Scientist: A tryptophan sits on a helix at this site, near the target's strands. The target is an endonuclease/exonuclease/phosphatase domain-containing protein from a Thermoplasmata archaeon.

Its sequence is: MDVYDADALRNTIGFHEREREALSYLREWGFVDLFRVKNKKLKEYTWWDYRNASFRRNMGMRVDHIWSSEKLAKRCITCTIAREMRGMPKPSDHVPVIATIA

The starting 82-residue minibinder is: GRPPREVLEPPLRVVQAGPPAEPVSLDTYERLVDEIGVDGDLVIALATLAPGDRGAKRPELRVAFYDAAERRPLADASRRLQ

Co-folded model of the target and the binder:
């Protein structure tokens, strides 16, 4: 759910189980995913393969996250993905997630 | 006068960027969480999931913990975890 996008991760069987386990520890510790707290839109990703026109086809994954306590999450003003950085010269295959907390 | 710890002034700007942090095992991850020992109210966890190469054995989770009150990485504060 939070790190898995069925459109992008169908062929990575072991990935789902271990990633879910690792993230469940964050949830059990009381962390929440700030991007999901602030945004409900689907298909917003932080990574696209350079190959196969994945960025143009929006075949990505949201693999970069900012997690916080619920208390801090209530103080989160914004949490955004800087998708436009994939349009820069020689971009990274990841774009950053940026949160502002007051 | 310094503001109280629960007031973030100026607002904290947190950036999780794709350059990889060192991968951590689940055992290391659990020890980092236990070692921090902080109330989770003031801790931020910056996570990156590395899905692994096609045919690769394991995806890797990379997590860096950050102290919002002191405005610094807790990895610096817990460098003795090895």
């Amino acid at each position: 759910m939070d790190v898995y996008d069925a459109d992008a991760l169908r062929n990575t069987i072991g990935f789902h189980e271990r990633e879910r386990e690792a993230l469940s520890y964050l949830r059990e510790w009381g962390f929440v995913d700030l991007f999901r707290v602030k945004n409900k839109k689907l298909k917003e990703y932080t990574w696209w393969d350079y190959r196969n026109a994945s960025f143009r086809r929006n075949m990505g994954m949201r693999v970069d996250h900012i997690w916080s306590s619920e208390k801090l999450a209530k103080r989160c003003i914004t949490c955004t993905i800087a998708r436009e950085m994939r349009g820069m010269p020689k971009p990274s295959d990841h774009v950053p997630v940026i949160a502002t907390i007051a | 006068g310094r503001p109280p710890r629960e007031v973030l002034e100026p607002p904290l700007r947190v950036v999780q960027a794709g350059p990889p942090a060192e991968p951590v095992s689940l055992d290391t991850y659990e020890r980092l969480v236990d070692e921090i020992g902080v109330d989770g109210d003031l801790v931020i966890a910056l996570a990156t999931l590395a899905p692994g190469d096609r045919g690769a054995k394991r995806p890797e989770l990379r997590v860096a913990f950050y102290d919002a009150a002191e405005r610094r990485p807790l990895a610096d504060a817990s460098r003795r975890l090895q």

Colleague: All structures and outcomes here come from computation, not experiment. Two binder strands pair with target strands through backbone hydrogen bonds. Edited residues are always the binder's, and the partners they touch are the target's.

Scientist: What do T48A, P59K, E60N and F65K do? Thr48 hydrogen-bonds to Asp64, Pro59 meets Phe15, Glu60 grazes Glu19, and Phe65 meets Phe31.

Colleague: Predicted binding is far weaker. No reliable pose emerges, so the contacts cannot say why.

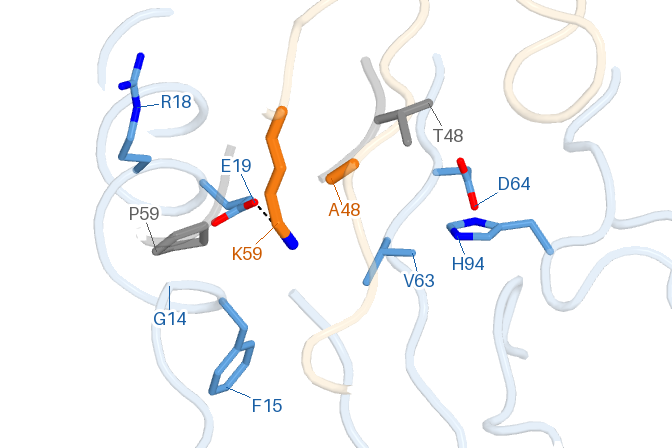
T48A and P59K near target Phe15 and Asp64, with old side chains gray, new ones orange and target residues blue. Only one of the repeated predictions is pictured each time, with dashes for its possible hydrogen bonds; the text follows the consensus of the predictions, so the two can differ.

Scientist: And R13M, L49W and P59H? Arg13 touches Ile98, second-strand Leu49 touches Glu19 and Val63, and Pro59 meets Phe15.

Colleague: This candidate is a poorer predicted binder. The pose shifts: Met13 pairs with Ile101, His59 grazes Arg18, and Trp49 moves to His94, perhaps too bulky for leucine's place.

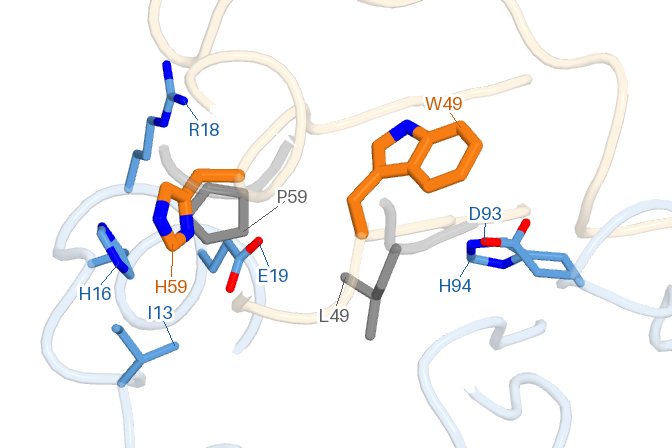
L49W and P59H near target Arg18 and His94, with the old binder overlaid on the new pose.

Scientist: What about L12R, L46V and L49A? Leu12 pairs with Ile101, Leu46 rests on Ile66, and Leu49 pairs with Val63.

Colleague: Predicted binding is much weaker. Those contacts fade, and binder Arg13 and Val15 now pair with Ile101 and Ala99, suggesting that the first strand slips by one residue.

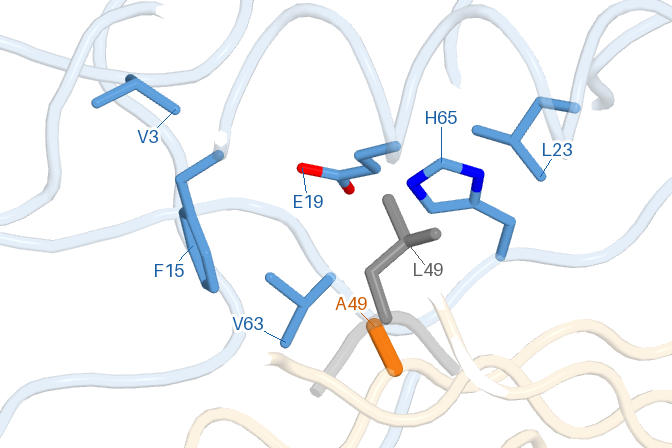
L49A near target Glu19 and Val63.

Scientist: And V14I, A17R and E30R? First-strand Val14 touches Ile66 and pairs with Ala99, Ala17 meets Pro96, and helical Glu30 has no steady partner.

Colleague: This is a better predicted binder and becomes the running best. Ile14 keeps both contacts, while Arg17 grazes Pro96 and Arg30 grazes Trp29. Binder Arg58 no longer sits close to target Arg18. Fuller packing or less repulsion may help, but no edit is isolated.

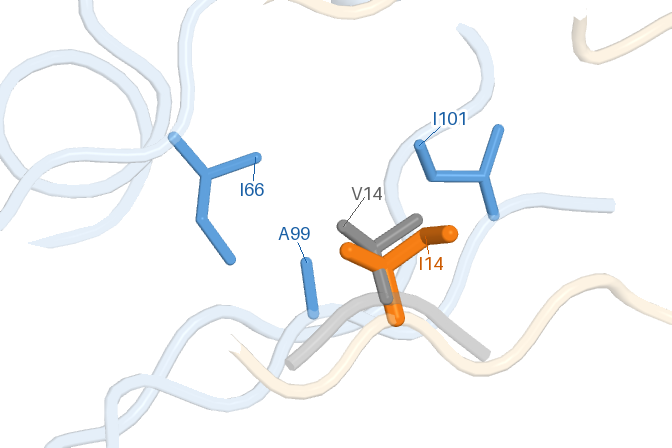
V14I near target Ile66 and Ala99.

Scientist: What of L8I, Q16R, Y29M and R79N? Loop residue Leu8 touches Arg75, Ile101 and Ala102, Gln16 meets Ile66 and Val97, Tyr29 meets Phe31, and Arg79 has no partner.

Colleague: Predicted binding is far weaker. Arg16 keeps its contacts and Met29 moves to Trp29, but Ile8 disengages. Branching nearer the backbone may fit poorly there.

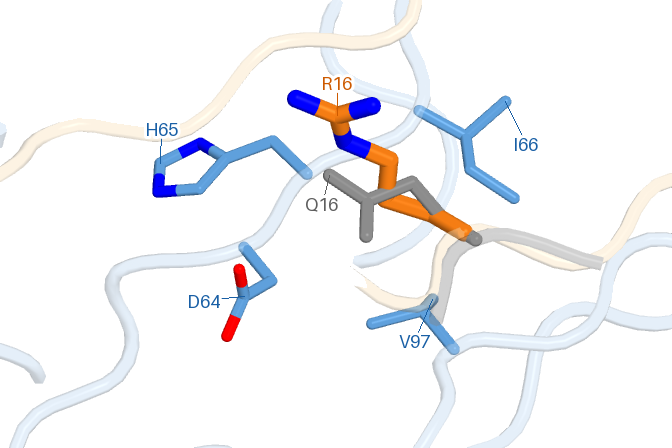
Q16R near target Ile66 and Val97.

Scientist: And P11I, I14M, R30W and R79F? Pro11 touches Ala102, Ile14 meets Ile66 and Ala99, Arg30 grazes Trp29, and Arg79 is free.

Colleague: It is a much poorer predicted binder. Trp30 lies against Trp29, but positions 11 and 14 let go. Aromatic contact apparently cannot replace the lost packing and strand pairing.

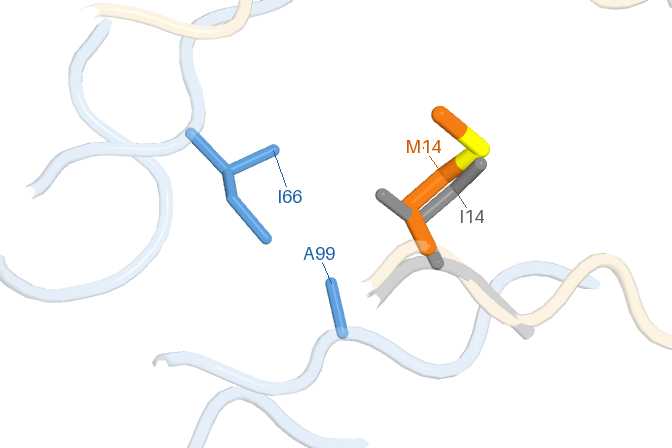
I14M near target Ile66 and Ala99.

Scientist: How about E6K, D41N, V43I and A68K? Glu6 grazes Arg75, loop residue Asp41 hydrogen-bonds to Ser69 and salt-bridges Lys71, Val43 meets Phe31, and Ala68 grazes Leu72.

Colleague: Predicted binding is weaker. In a shifted pose, Ile43 and Lys68 reach Leu72 and Ile101. The salt bridge is gone and Lys68 nears Arg75, so added positive charge may suit this patch poorly.

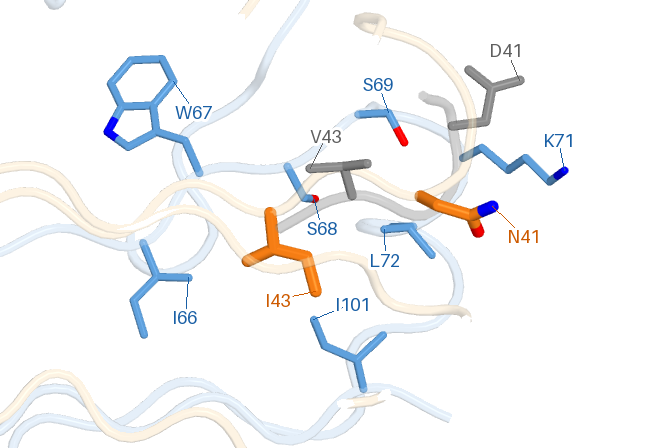
V43I and D41N near target Lys71, Leu72 and Ile101.

Scientist: And V7F, G40N and D41H? Val7 grazes Arg75, Gly40 grazes Ser69, and Asp41 holds Ser69 and Lys71.

Colleague: That makes a poorer predicted binder. Phe7 leans on Arg75, and His41 keeps both partners without the salt bridge, which may be the cost.

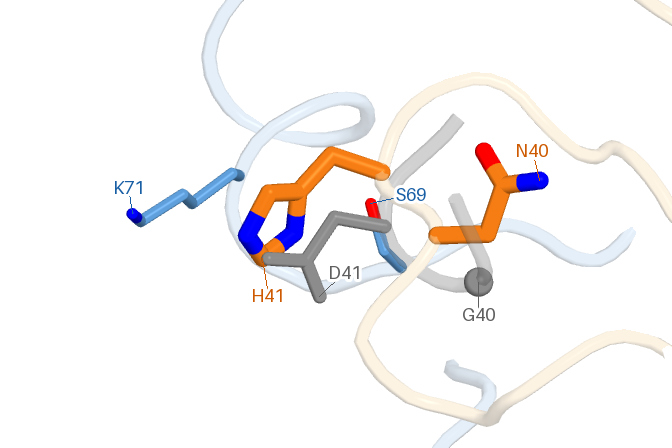
D41H and G40N near target Ser69 and Lys71.

Scientist: What about P11Q, V15Y and Q16F? Pro11 touches Ala102, Val15 touches Ile98, and Gln16 meets Ile66 and Val97.

Colleague: Predicted binding weakens. Gln11 moves to Ile77 and Thr100, Tyr15 adds Pro96, and Phe16 trades Ile66 for Asp64. The pose shifts, possibly to accommodate the rings.

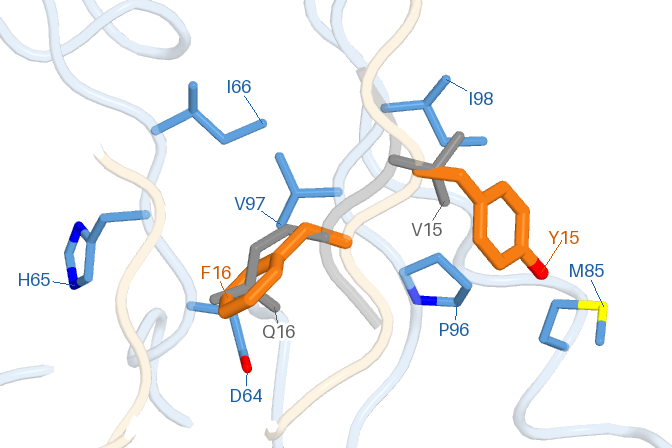
Q16F and V15Y near target Asp64, Pro96 and Ile98.

Scientist: And D41W, I44N, L49I and A56Y? Asp41 bridges to Lys71, Ile44 touches Leu72 and Ile101, Leu49 meets Glu19 and Val63, and Ala56 is free.

Colleague: This candidate is a far poorer predicted binder, without a dependable pose. Removing the charge and putting polar asparagine against hydrophobic partners are plausible causes.

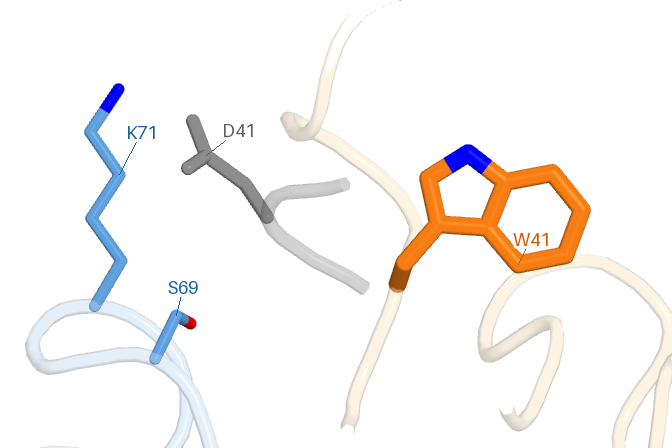
D41W near target Ser69 and Lys71, overlaid on the earlier pose.

Scientist: What do E6D, P11L, L12A and A47E do? Glu6 grazes Arg75, Pro11 meets Ala102, and Leu12 and Ala47 pair with Ile101 and His65.

Colleague: Predicted binding is much weaker, and the placement is uncertain. Glutamate may be too large for position 47 on the paired strand.

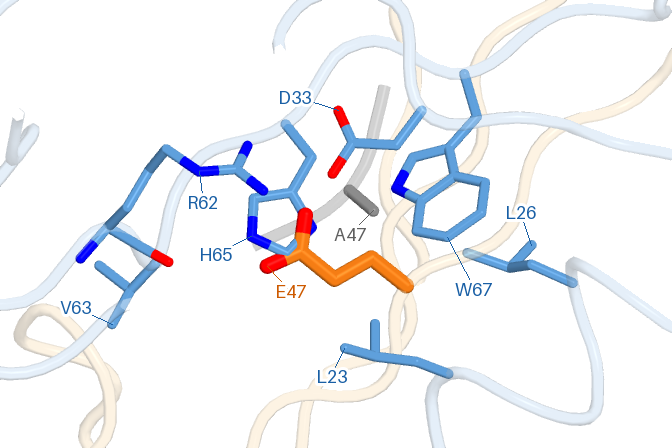
A47E near target Val63 and His65, overlaid on the earlier pose.

Scientist: And V15L, I44V, A45R and P59K? Val15 touches Ile98, Ile44 touches Leu72 and Ile101, Ala45 meets Phe31 and pairs with Trp67, and Pro59 meets Arg18.

Colleague: It is a far poorer predicted binder. The pose shifts and Val44 takes over Phe31 and Trp67, suggesting that arginine cannot fit alanine's place.

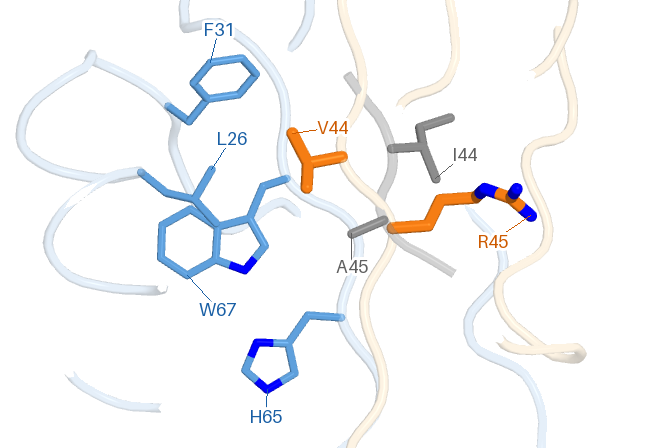
I44V and A45R near target Phe31 and Trp67, with the old binder overlaid on the new pose.

Scientist: How about R13K, G40P and L46Q? Arg13 touches Ile98, Gly40 grazes Ser69, and Leu46 rests on Ile66.

Colleague: Predicted binding is stronger, making this the running best. Lys13 and Pro40 keep those contacts, and Gln46 only brushes His65. Binder Gln16 gains packing against Val97, and Arg17 against His94 and Val95. That may help, though the edited residues' own contacts don't explain the gain.

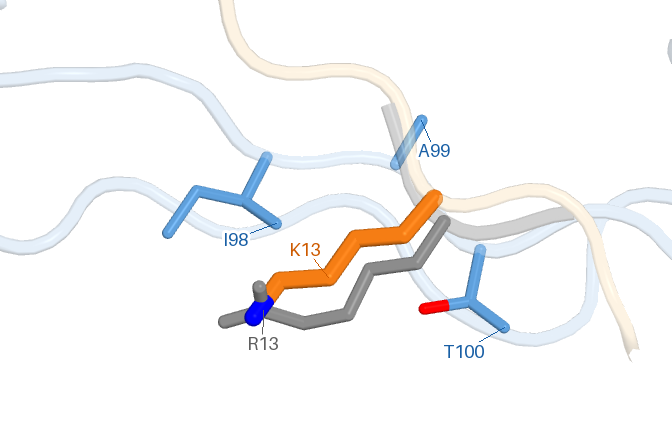
R13K near target Ile98.

Scientist: And R17W, A47R, P59V and F65V? Arg17 spans His94 to Pro96, Ala47 pairs with His65, Pro59 touches Phe15, Arg18 and Glu19, and Phe65 meets Phe31.

Colleague: Predicted binding is far weaker. Trp17 reaches Met85 in a shifted pose, but Arg47 loses its pairing and Val65 disengages. Again, position 47 seems short of room.

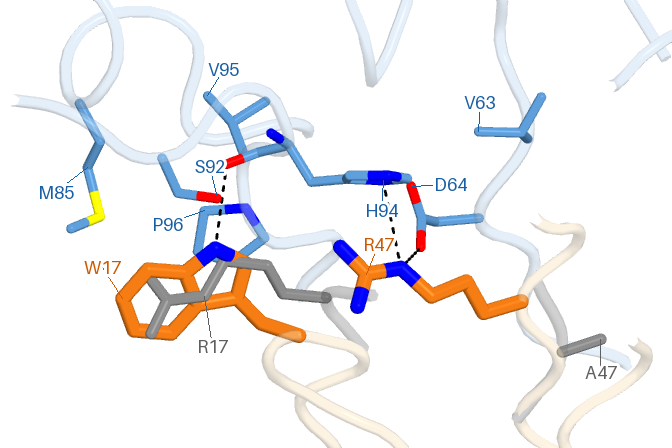
R17W and A47R near target Val63, Met85 and His94.

Scientist: What of L12W, G18K and F65I? Leu12 pairs with Ile101, Gly18's backbone bonds to Asp64, and Phe65 meets Phe31.

Colleague: The result is a much poorer predicted binder. Trp12 lies against Arg75 and Ile101, perhaps displacing binder Leu8, which loses Ile101 and Ala102. Lys18 and Ile65 have no lasting partners.

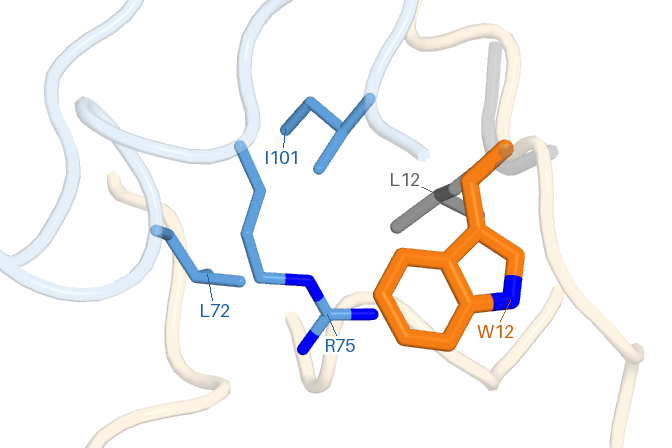
L12W near target Arg75 and Ile101.

Scientist: And L12F, L26Q, L42A and R58L? Leu12 pairs with Ile101, Leu26 touches Tyr25, Leu42 touches Leu72, and Arg58 lies near Arg18.

Colleague: Predicted binding is much weaker, although Leu58 removes a like-charge pairing. Ala42 only brushes Leu72, and Phe12 covers Ile101 as binder Leu8 loses it, again suggesting competition for space.

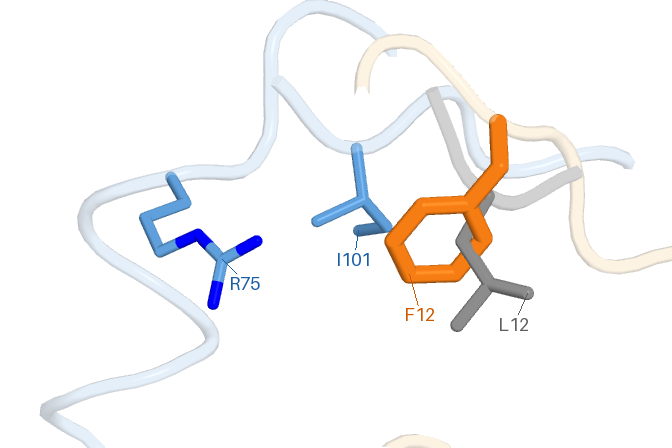
L12F near target Arg75 and Ile101.

Scientist: What about K13R, Q16L, A50L and L61W? Lys13 touches Ile98, Gln16 meets Ile66 and Val97, Ala50 is free, and third-strand Leu61 touches target Ala22 and Leu26.

Colleague: This is a better predicted binder and the new running best. Arg13 keeps Ile98, and Leu50 stays free. Leu16 lies against Asp64, His65 and Ile66, still pairing with Val97. Trp61 contacts Ala22, Leu23, Val63 and His65 and hydrogen-bonds to Glu19's backbone. Its large ring plausibly fills space between helix and strand, though the edits share the credit.

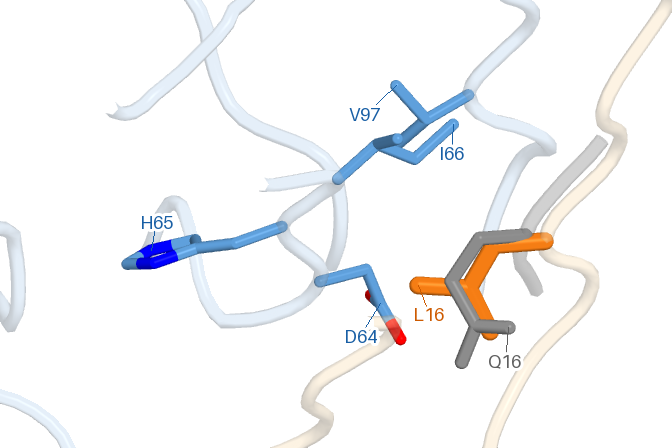
Q16L near target Asp64, His65, Ile66 and Val97.

Scientist: Which design is best overall?

Colleague: That one, a far better predicted binder than the start. It carries V14I, Q16L, A17R, E30R, G40P, L46Q, A50L and L61W, with Arg13 restored.

Its sequence is: GRPPREVLEPPLRIVLRGPPAEPVSLDTYRRLVDEIGVDPDLVIAQATLLPGDRGAKRPEWRVAFYDAAERRPLADASRRLQ

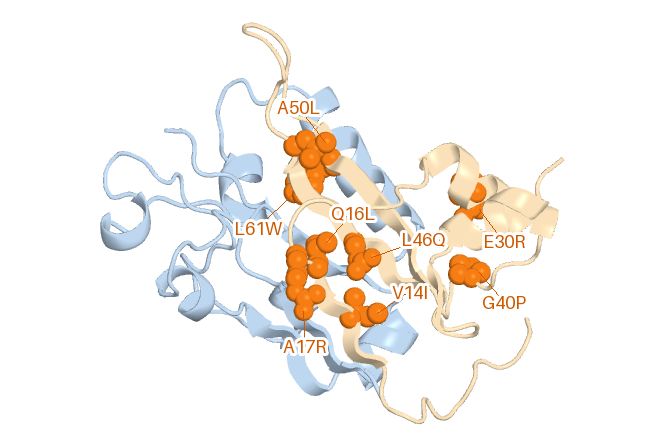
The final complex, with the target pale blue, the binder pale orange and side chains that differ from the start as orange spheres.

Scientist: So what does this target want from a binder?

Colleague: The predictions favor two strands held in register: binder positions 12, 14 and 16 pair with target Ile101, Ala99 and Val97, and positions 45, 47 and 49 with Trp67, His65 and Val63. They favor aliphatic side chains at binder positions 8, 12, 14, 16, 44 and 49, alanine at 45 and 47, and aspartate at 41 facing Lys71. Aromatics suit the third strand, with tryptophan at 61 and phenylalanine at 65.

Since the edits come in groups, each preference is an inference. The predictions argue against rings at 12, long charged side chains at 45 or 47, and changes that pull binder Leu8 off the target's Ile101 and Ala102.